Target, a TolC family protein from Bacteria (possibly one domain of it): SISVATFYLQVIAAKKQIEIAEVQILQTKTQLAFTRKRVDAGALPELNAAEIEAQLARDTTTLVNAQASYEQALIQLKAAINLDMATPFE
Starting binder, a 93-residue minibinder: SVEEIEKKVEEILNDPNTSLDTIRKLFQEMISQLEKVDDSDELVKLTTEYLYSISEIANKDPNNDELYDLLMQSQQQMLQILKQKLQQIIQNQ

A model of the two together, with the target as the first chain:
Amino acid sequence: SISVATFYLQVIAAKKQIEIAEVQILQTKTQLAFTRKRVDAGALPELNAAEIEAQLARDTTTLVNAQASYEQALIQLKAAINLDMATPFE
Amino acid sequence: SVEEIEKKVEEILNDPNTSLDTIRKLFQEMISQLEKVDDSDELVKLTTEYLYSISEIANKDPNNDELYDLLMQSQQQMLQILKQKLQQIIQNQ
């Protein structure tokens, strides 16, 4: 049915959002590692590292939210499949 | 091609004297390659591999300001390509 197809696409989209969030965390971690080295060498102030650490925390929250959205989309898909299977043959 | 890019990464990792211009050209080749990928799963995989590779290259000279700037710029471009292409796939379903 059209509902099952809609929820399936939402699951696919939610899974791609998780993948994007994971790549974003990788980028932020790389930035932090380089910035931390420069701070430790005295080339940059500690504030620069602290700002990136805050960004990493925000990126992590984004990943957690994407994971929760994926789980919710999956629940909706399973519900739609169960409802479609219970509907008289059309 | 992906194979040519992989070979160049290995050559740079094994050569302590690689110029910044050579590294910049490789990162541009990576970005160009990502723009050509149409399969979403391959795009995620390749983007992840390229992000690791450019970080590894930059880590050879971590106090080089120009290399650090090039790394950050290239990573942002790669991430933007991933987001734009995946968003297009989602919208066209």

The target site is built mostly from helices, with one loop residue, L44, at its edge. Greasy target residues (L9, I12, A13, I20, V23, L26, F34) are interspersed with polar ones (Q17, Q24, Q27, T30, Q31, T35) and charged ones (K16, E19, K37, R38).

The binder meets this surface with its helices 3 and 4. On helix 3, D41 forms a salt bridge with the target's K16, L51 and Y52 rest against L26, and A58 and N59 sit on F34. On helix 4, D65 pairs with R38, Y68 and L71 cover F34, Q75 lies over Q27 and T30, and L79, L82, K83 and L86 line the stretch around I20, V23 and Q24. I90 touches A13 near the far end.

Structures and outcomes alike are computed here, not measured, so read every statement about binding as a prediction. Each candidate is built on the best design so far and compared with it.

## Candidate 1: position 59

Q: Hypothetically, would N to Q at position 59 make this binder worse at binding the target or better?

A: Neither better nor worse, by prediction, so the best design so far stays as it is. N59, on helix 3, sits against the target's F34 and hydrogen-bonds to K37. Q59 keeps the F34 contact but loses the bond to K37. Both side chains are polar amides, differing by one carbon in length, which probably explains why so little changes.

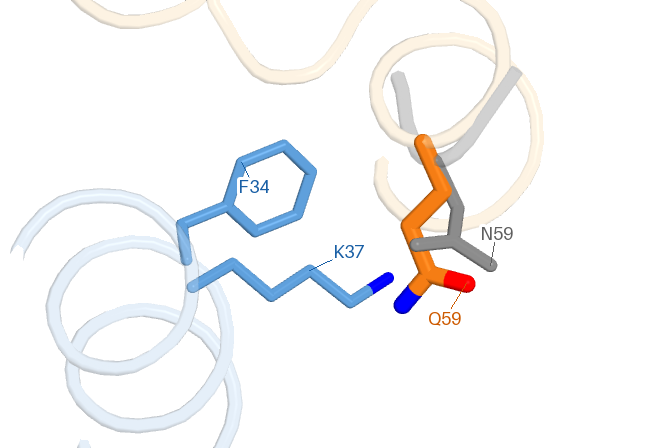
N to Q at position 59, with the old side chain in gray, the new one in orange and the target's F34 and K37 in blue. Only one of the repeated predictions is pictured each time, with dashes for its possible hydrogen bonds; the description keeps to bonds found in a majority of the models.

## Candidate 2: position 82

Q: Is the L to F at position 82 variant a stronger binder?

A: No, it is predicted to be a weaker binder, and the mutation is dropped. L82, on helix 4, nestles against the target's I20 and V23, a greasy patch that suits leucine. Phenylalanine is greasy too, but larger and flat, so a likely reason is that it fits less well where leucine sat. The model gives no reliable placement for F82, so its contacts cannot confirm this.

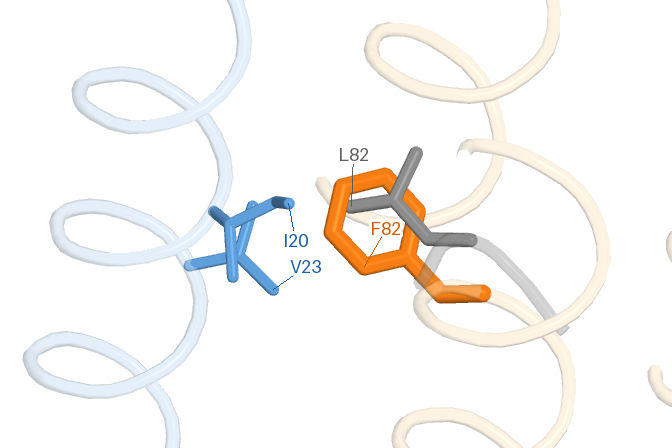
L to F at position 82, beside the target's I20 and V23.

## Candidate 3: positions 48 and 75

Q: Characterise the binding outcome of T to L at position 48 together with Q to E at position 75.

A: Impaired binding, and by a large margin, is predicted; neither mutation is kept. T48, on helix 3, only grazes the target's V23 and L26. Q75, on helix 4, does more, lying over Q27 and T30. Glutamate is close to glutamine in size but carries a negative charge, which may sit badly against these uncharged polar residues. The two mutations arrive together, though, and the modelled complex is too uncertain to say which one does the harm.

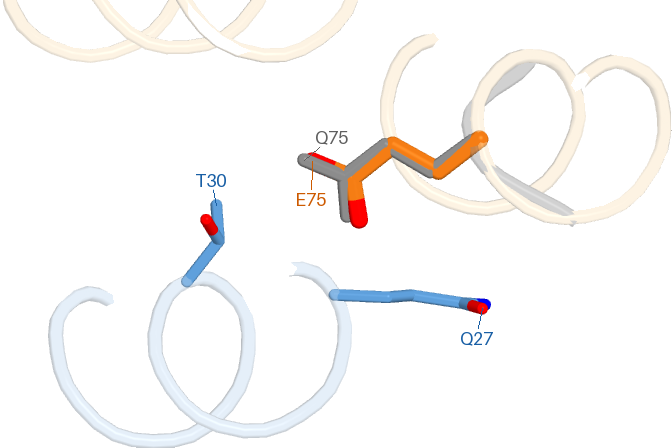
Q to E at position 75, beside the target's Q27 and T30.

## Candidate 4: positions 65, 71 and 76

Q: Would one anticipate the variant with D to Y at position 65, L to F at position 71 and Q to A at position 76 to bind the target less well than the best design so far?

A: Yes, the predicted binding is much weaker, and the best design so far is unchanged. All three positions are on helix 4. D65 makes a salt bridge with the target's R38, L71 covers F34, and Q76 lies at the margin of Q27. Tyrosine has no negative charge to offer R38, so the lost salt bridge is one plausible cause. The trial cannot separate it from the other two mutations, and no dependable new contacts emerge from the model.

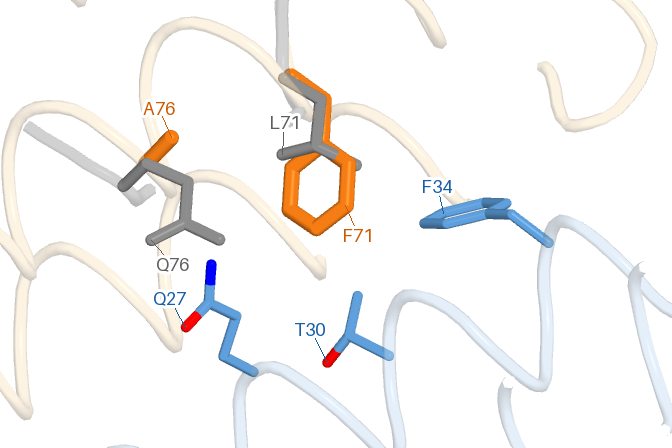
L to F at position 71 and Q to A at position 76, beside the target's Q27, T30 and F34.

## Candidate 5: positions 59, 63 and 71

Q: State how the combined substitution of N to Q at position 59, N to G at position 63 and L to F at position 71 alters the interaction between the binder and the target.

A: The interaction is predicted to be enhanced, and this variant becomes the best design so far. Q59 now keeps both of its predecessor's contacts, with F34 and K37. G63, in the loop between helices 3 and 4, stays at the fringe of R38, as N63 did. The visible change is at position 71: L71 touches only F34, while F71 reaches T30, Q31 and F34. Nearby, S55 gains contact with T30, and Q75 gains hydrogen bonds to T30 and Q31.

An aromatic ring against the target's own F34 is a reasonable explanation. Still, the same L to F mutation is part of Candidate 4, which fares badly, so the credit belongs to the combination.

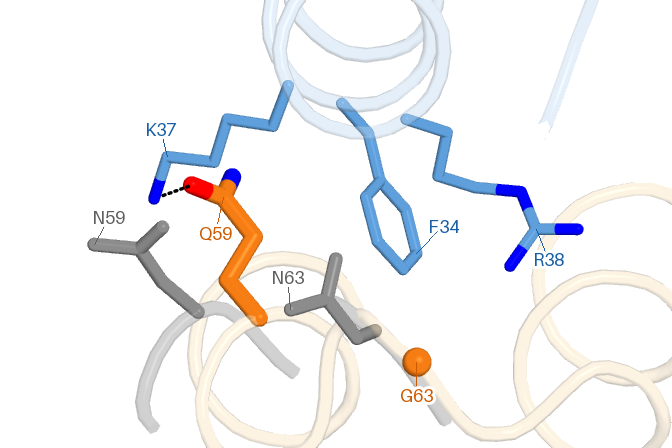
N to Q at position 59 and N to G at position 63, beside the target's F34, K37 and R38.

## Candidate 6: positions 68, 75 and 87

Q: Is binding to the target enhanced by the variant with Y to W at position 68, Q to T at position 75 and Q to F at position 87?

A: No, it is predicted to be greatly diminished, and all three mutations are set aside. In the best design so far, Y68 on helix 4 covers F34, R38 and L44 and hydrogen-bonds to T35. Q75 touches Q27 and bonds to T30 and Q31, while Q87 merely skims Q17 and I20. Tryptophan is still aromatic but bulkier, and threonine is shorter than glutamine, so either could upset a well-used position. With no trustworthy pose for the variant, the blame stays shared.

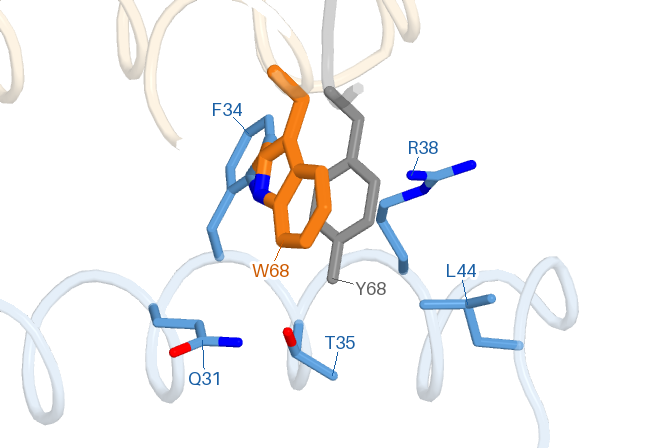
Y to W at position 68, beside the target's Q31, F34, T35, R38 and L44.

## Candidate 7: positions 58, 68 and 83

Q: Hypothetically, would A to L at position 58, Y to K at position 68 and K to R at position 83 together make this binder worse at binding the target or better?

A: Much worse, by prediction, so nothing is carried forward. A58, on helix 3, is a small residue resting on F34. Y68 spans F34, T35, R38 and L44, and K83 touches I20 and hydrogen-bonds to Q24. Lysine at position 68 replaces an aromatic ring with a positive charge near the target's positive R38, a likely source of repulsion. The new pose is unreliable, and the other two mutations may contribute.

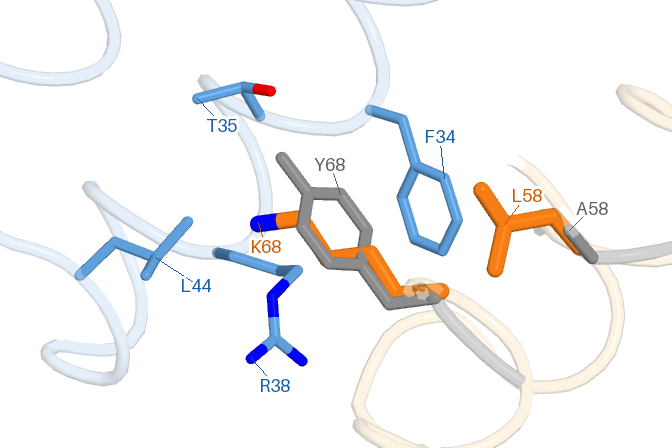
Y to K at position 68 and A to L at position 58, with the variant laid onto the earlier design's pose, beside the target's F34, T35, R38 and L44.

## Candidate 8: position 52

Q: Is the Y to E at position 52 variant a stronger binder?

A: No, it is predicted to bind about as well, and the best design so far stands. Y52, on helix 3, rests against the target's L26, and E52 still does. Elsewhere, Q75 loses its hydrogen bond to Q31. A charged side chain is not an obvious partner for leucine, so the small effect suggests that this position contributes modestly when it holds tyrosine.

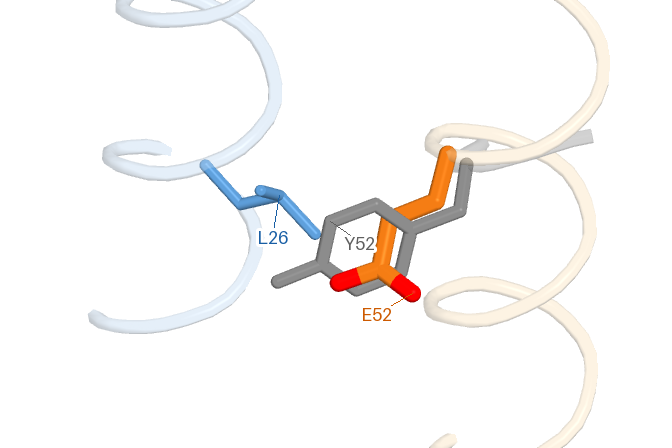
Y to E at position 52, beside the target's L26.

## Candidate 9: positions 40, 41 and 68

Q: Characterise the binding outcome of S to Q at position 40, D to E at position 41 and Y to R at position 68, made together.

A: Severely impaired binding is predicted, and the variant is rejected. S40 hydrogen-bonds to the target's K16, and D41 forms a salt bridge with the same lysine while lying near the like-charged E19. Glutamate keeps D41's negative charge. Arginine at position 68 is the more drastic swap, putting positive charge near R38 in place of the tyrosine ring. That makes it a fair suspect, but the trial does not isolate it, and the modelled contacts are not dependable.

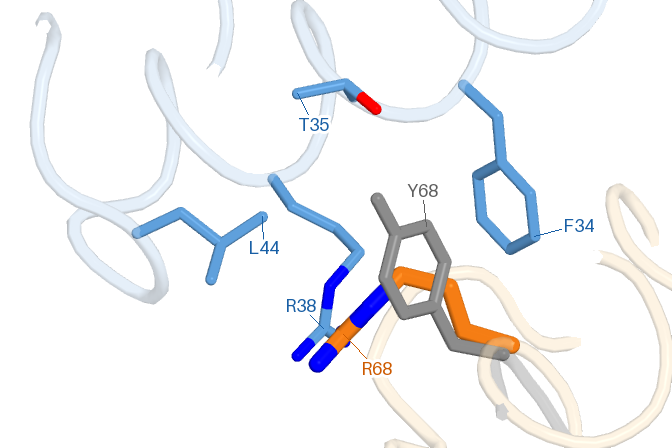
Y to R at position 68, with the variant laid onto the earlier design's pose, beside the target's F34, T35, R38 and L44.

## Candidate 10: positions 75 and 83

Q: Would one anticipate the variant with Q to L at position 75 and K to L at position 83 to bind the target less well than the best design so far?

A: Yes, the predicted binding is far weaker, and both mutations are discarded. Q75 hydrogen-bonds to T30 and Q31 and touches Q27; K83 bonds to Q24 while resting on I20. Leucine cannot make side-chain hydrogen bonds, so the polar target residues probably lose their partners at both positions. Which loss matters more is unknown, as the model finds no convincing arrangement.

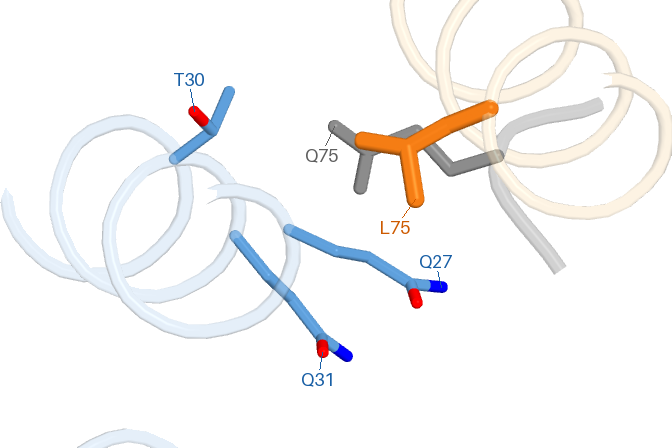
Q to L at position 75, beside the target's Q27, T30 and Q31.

## Candidate 11: position 79

Q: State how the L to I substitution at position 79 alters the interaction between the binder and the target.

A: It is predicted to leave the interaction essentially unaltered, so L79 is retained. L79, on helix 4, touches the target's V23, Q24 and Q27, and I79 touches the same three. Q75 also picks up a contact with Q31, without visible benefit. Leucine and isoleucine have the same size and similar greasiness, which fits the even result.

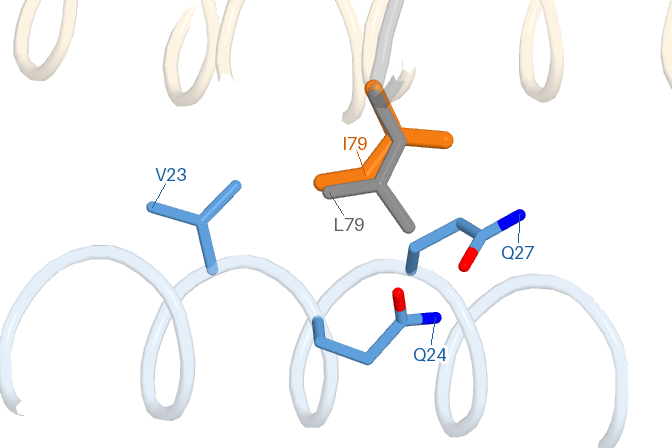
L to I at position 79, beside the target's V23, Q24 and Q27.

## Candidate 12: positions 41, 68 and 76

Q: Is binding to the target enhanced by the variant with D to T at position 41, Y to F at position 68 and Q to I at position 76?

A: No, it is predicted to be diminished, and the best design so far holds. T41 has no lasting target contact, so the salt bridge with K16 goes. F68 still covers F34 and R38 but loses L44 and the hydrogen bond to T35. I76 stays on the edge of Q27, as Q76 does, and I90 loses its contact with Q17. Phenylalanine lacks tyrosine's hydroxyl, which plausibly accounts for the missing bond, but the three mutations share the outcome.

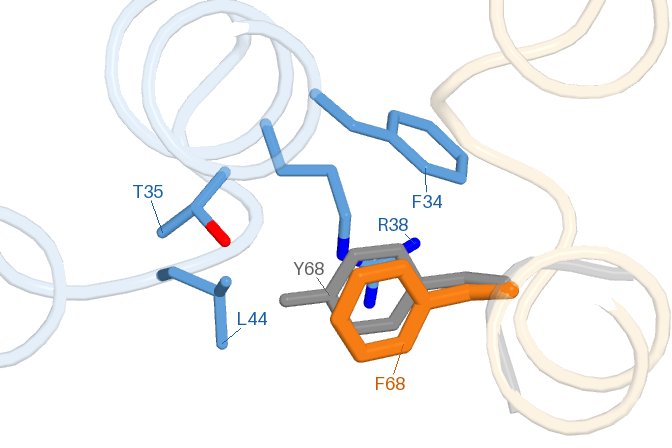
Y to F at position 68, beside the target's F34, T35, R38 and L44.

## Candidate 13: position 51

Q: Hypothetically, would L to I at position 51 make this binder worse at binding the target or better?

A: Better, by prediction, and I51 joins the best design so far. L51, on helix 3, rests on the target's L26; I51 keeps that contact and adds Q27. Against this, L79 loses V23 and I90 loses Q17. This is a single mutation, so the gain is its own, but the contacts do not clearly explain it. Isoleucine is as greasy as leucine and differs only in shape, so fit is the likeliest reason.

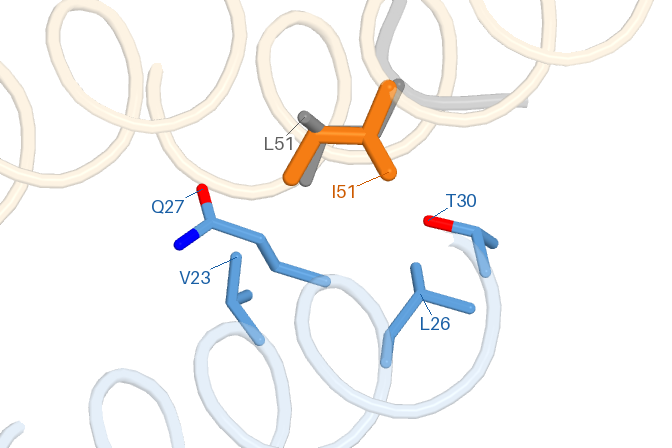
L to I at position 51, beside the target's V23, L26, Q27 and T30.

## Candidate 14: positions 52 and 68

Q: Is the variant with Y to N at position 52 and Y to F at position 68 a stronger binder?

A: No, it is predicted to be a weaker binder, and both tyrosines stay. N52 still touches L26. F68 again covers F34 and R38 but gives up L44 and the bond to T35. L79 regains V23, while Q75 loses its bond to Q31. The missing hydroxyl at position 68 is again a plausible cause, though N52 cannot be excluded.

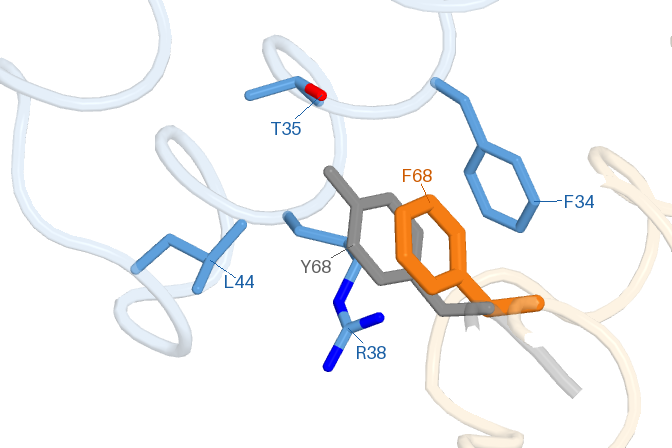
Y to F at position 68, beside the target's F34, T35, R38 and L44.

## Candidate 15: position 41

Q: Characterise the binding outcome of D to P at position 41.

A: Essentially unchanged binding is predicted, so D41 remains. P41 makes no steady contact with the target, and the salt bridge with K16 is gone. Losing it seems to cost little, perhaps because D41 also lies near the target's E19, whose like charge would offset some of the attraction.

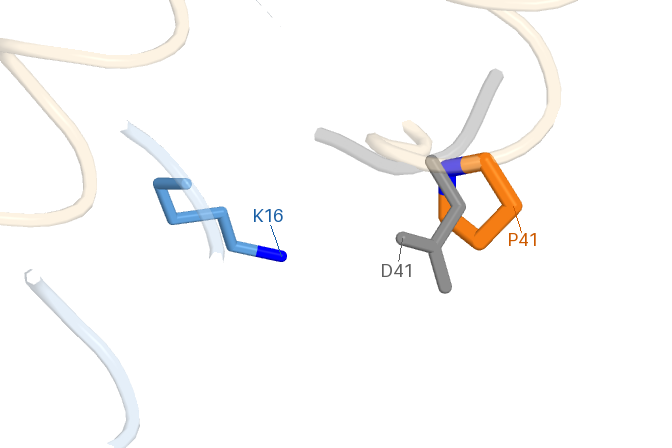
D to P at position 41, beside the target's K16.

## Candidate 16: positions 52 and 76

Q: Would one anticipate the variant with Y to L at position 52 and Q to N at position 76 to bind the target less well than the best design so far?

A: No; the predicted binding is better, and this variant becomes the best design so far. L52 keeps the contact with L26, now greasy against greasy. N76 keeps the hydrogen bond to Q27 and adds one to Q31. P62, in the loop, gains F34, while T48 and I51 lose L26. The extra polar bond and the leucine pairing both fit the gain, but the trial does not separate them.

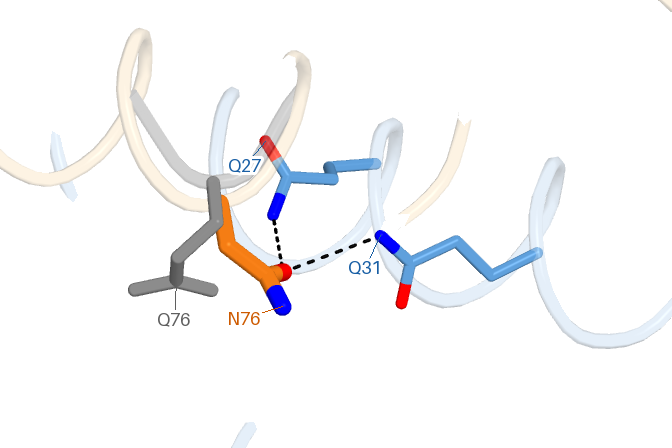
Q to N at position 76, beside the target's Q27 and Q31.

## The overall best

The last variant is the best overall, and it is predicted to bind far better than the starting design. It carries I51, L52, Q59, G63, F71 and N76.

Final binder: SVEEIEKKVEEILNDPNTSLDTIRKLFQEMISQLEKVDDSDELVKLTTEYILSISEIAQKDPGNDELYDLFMQSQNQMLQILKQKLQQIIQNQ

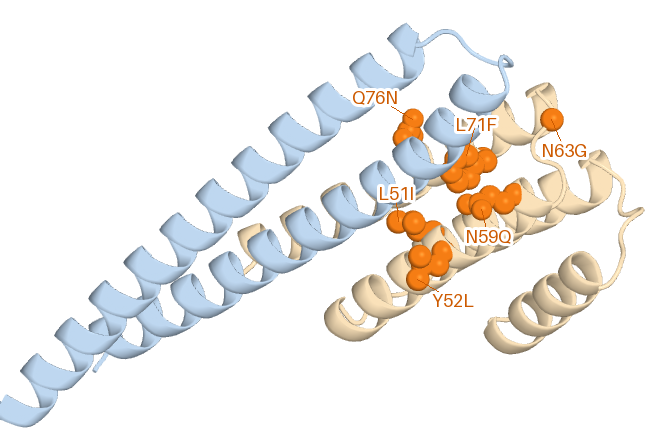
The whole final complex, with the target in pale blue, the binder in pale orange and the side chains that differ from the start as orange spheres.

## What this target wants from a binder

The predictions favor a helix 4 that mixes greasy and polar side chains to match the target. Around F34, they favor tyrosine at position 68, which also bonds to T35. Tryptophan, lysine, arginine and phenylalanine there all appear in losing variants, though always alongside other mutations. Phenylalanine at position 71 belongs to one winning and one losing combination, so its support is real but conditional.

Over Q27, T30 and Q31, a polar, uncharged side chain looks best. Glutamine at position 75 is never improved on: glutamate, threonine and leucine all sit in combinations predicted to be much weaker. Asparagine at position 76 is part of the final gain, while alanine and isoleucine there appear only in losing trios.

Near I20, V23 and L26, medium-sized greasy residues suit the surface. Leucine at position 82 is favored over phenylalanine, isoleucine at position 51 over leucine, and either of the two does at position 79. Position 52 is more forgiving, with leucine in the best design.

At the charged ends, D65 pairs sensibly with R38, and its one replacement comes in a losing trio. D41's salt bridge with K16 appears dispensable. The predictions advise against forcing a larger ring against I20 and V23 and, with less certainty because the mutations came in groups, against putting positive charge near R38 or swapping the polar contacts of helix 4 for greasy ones.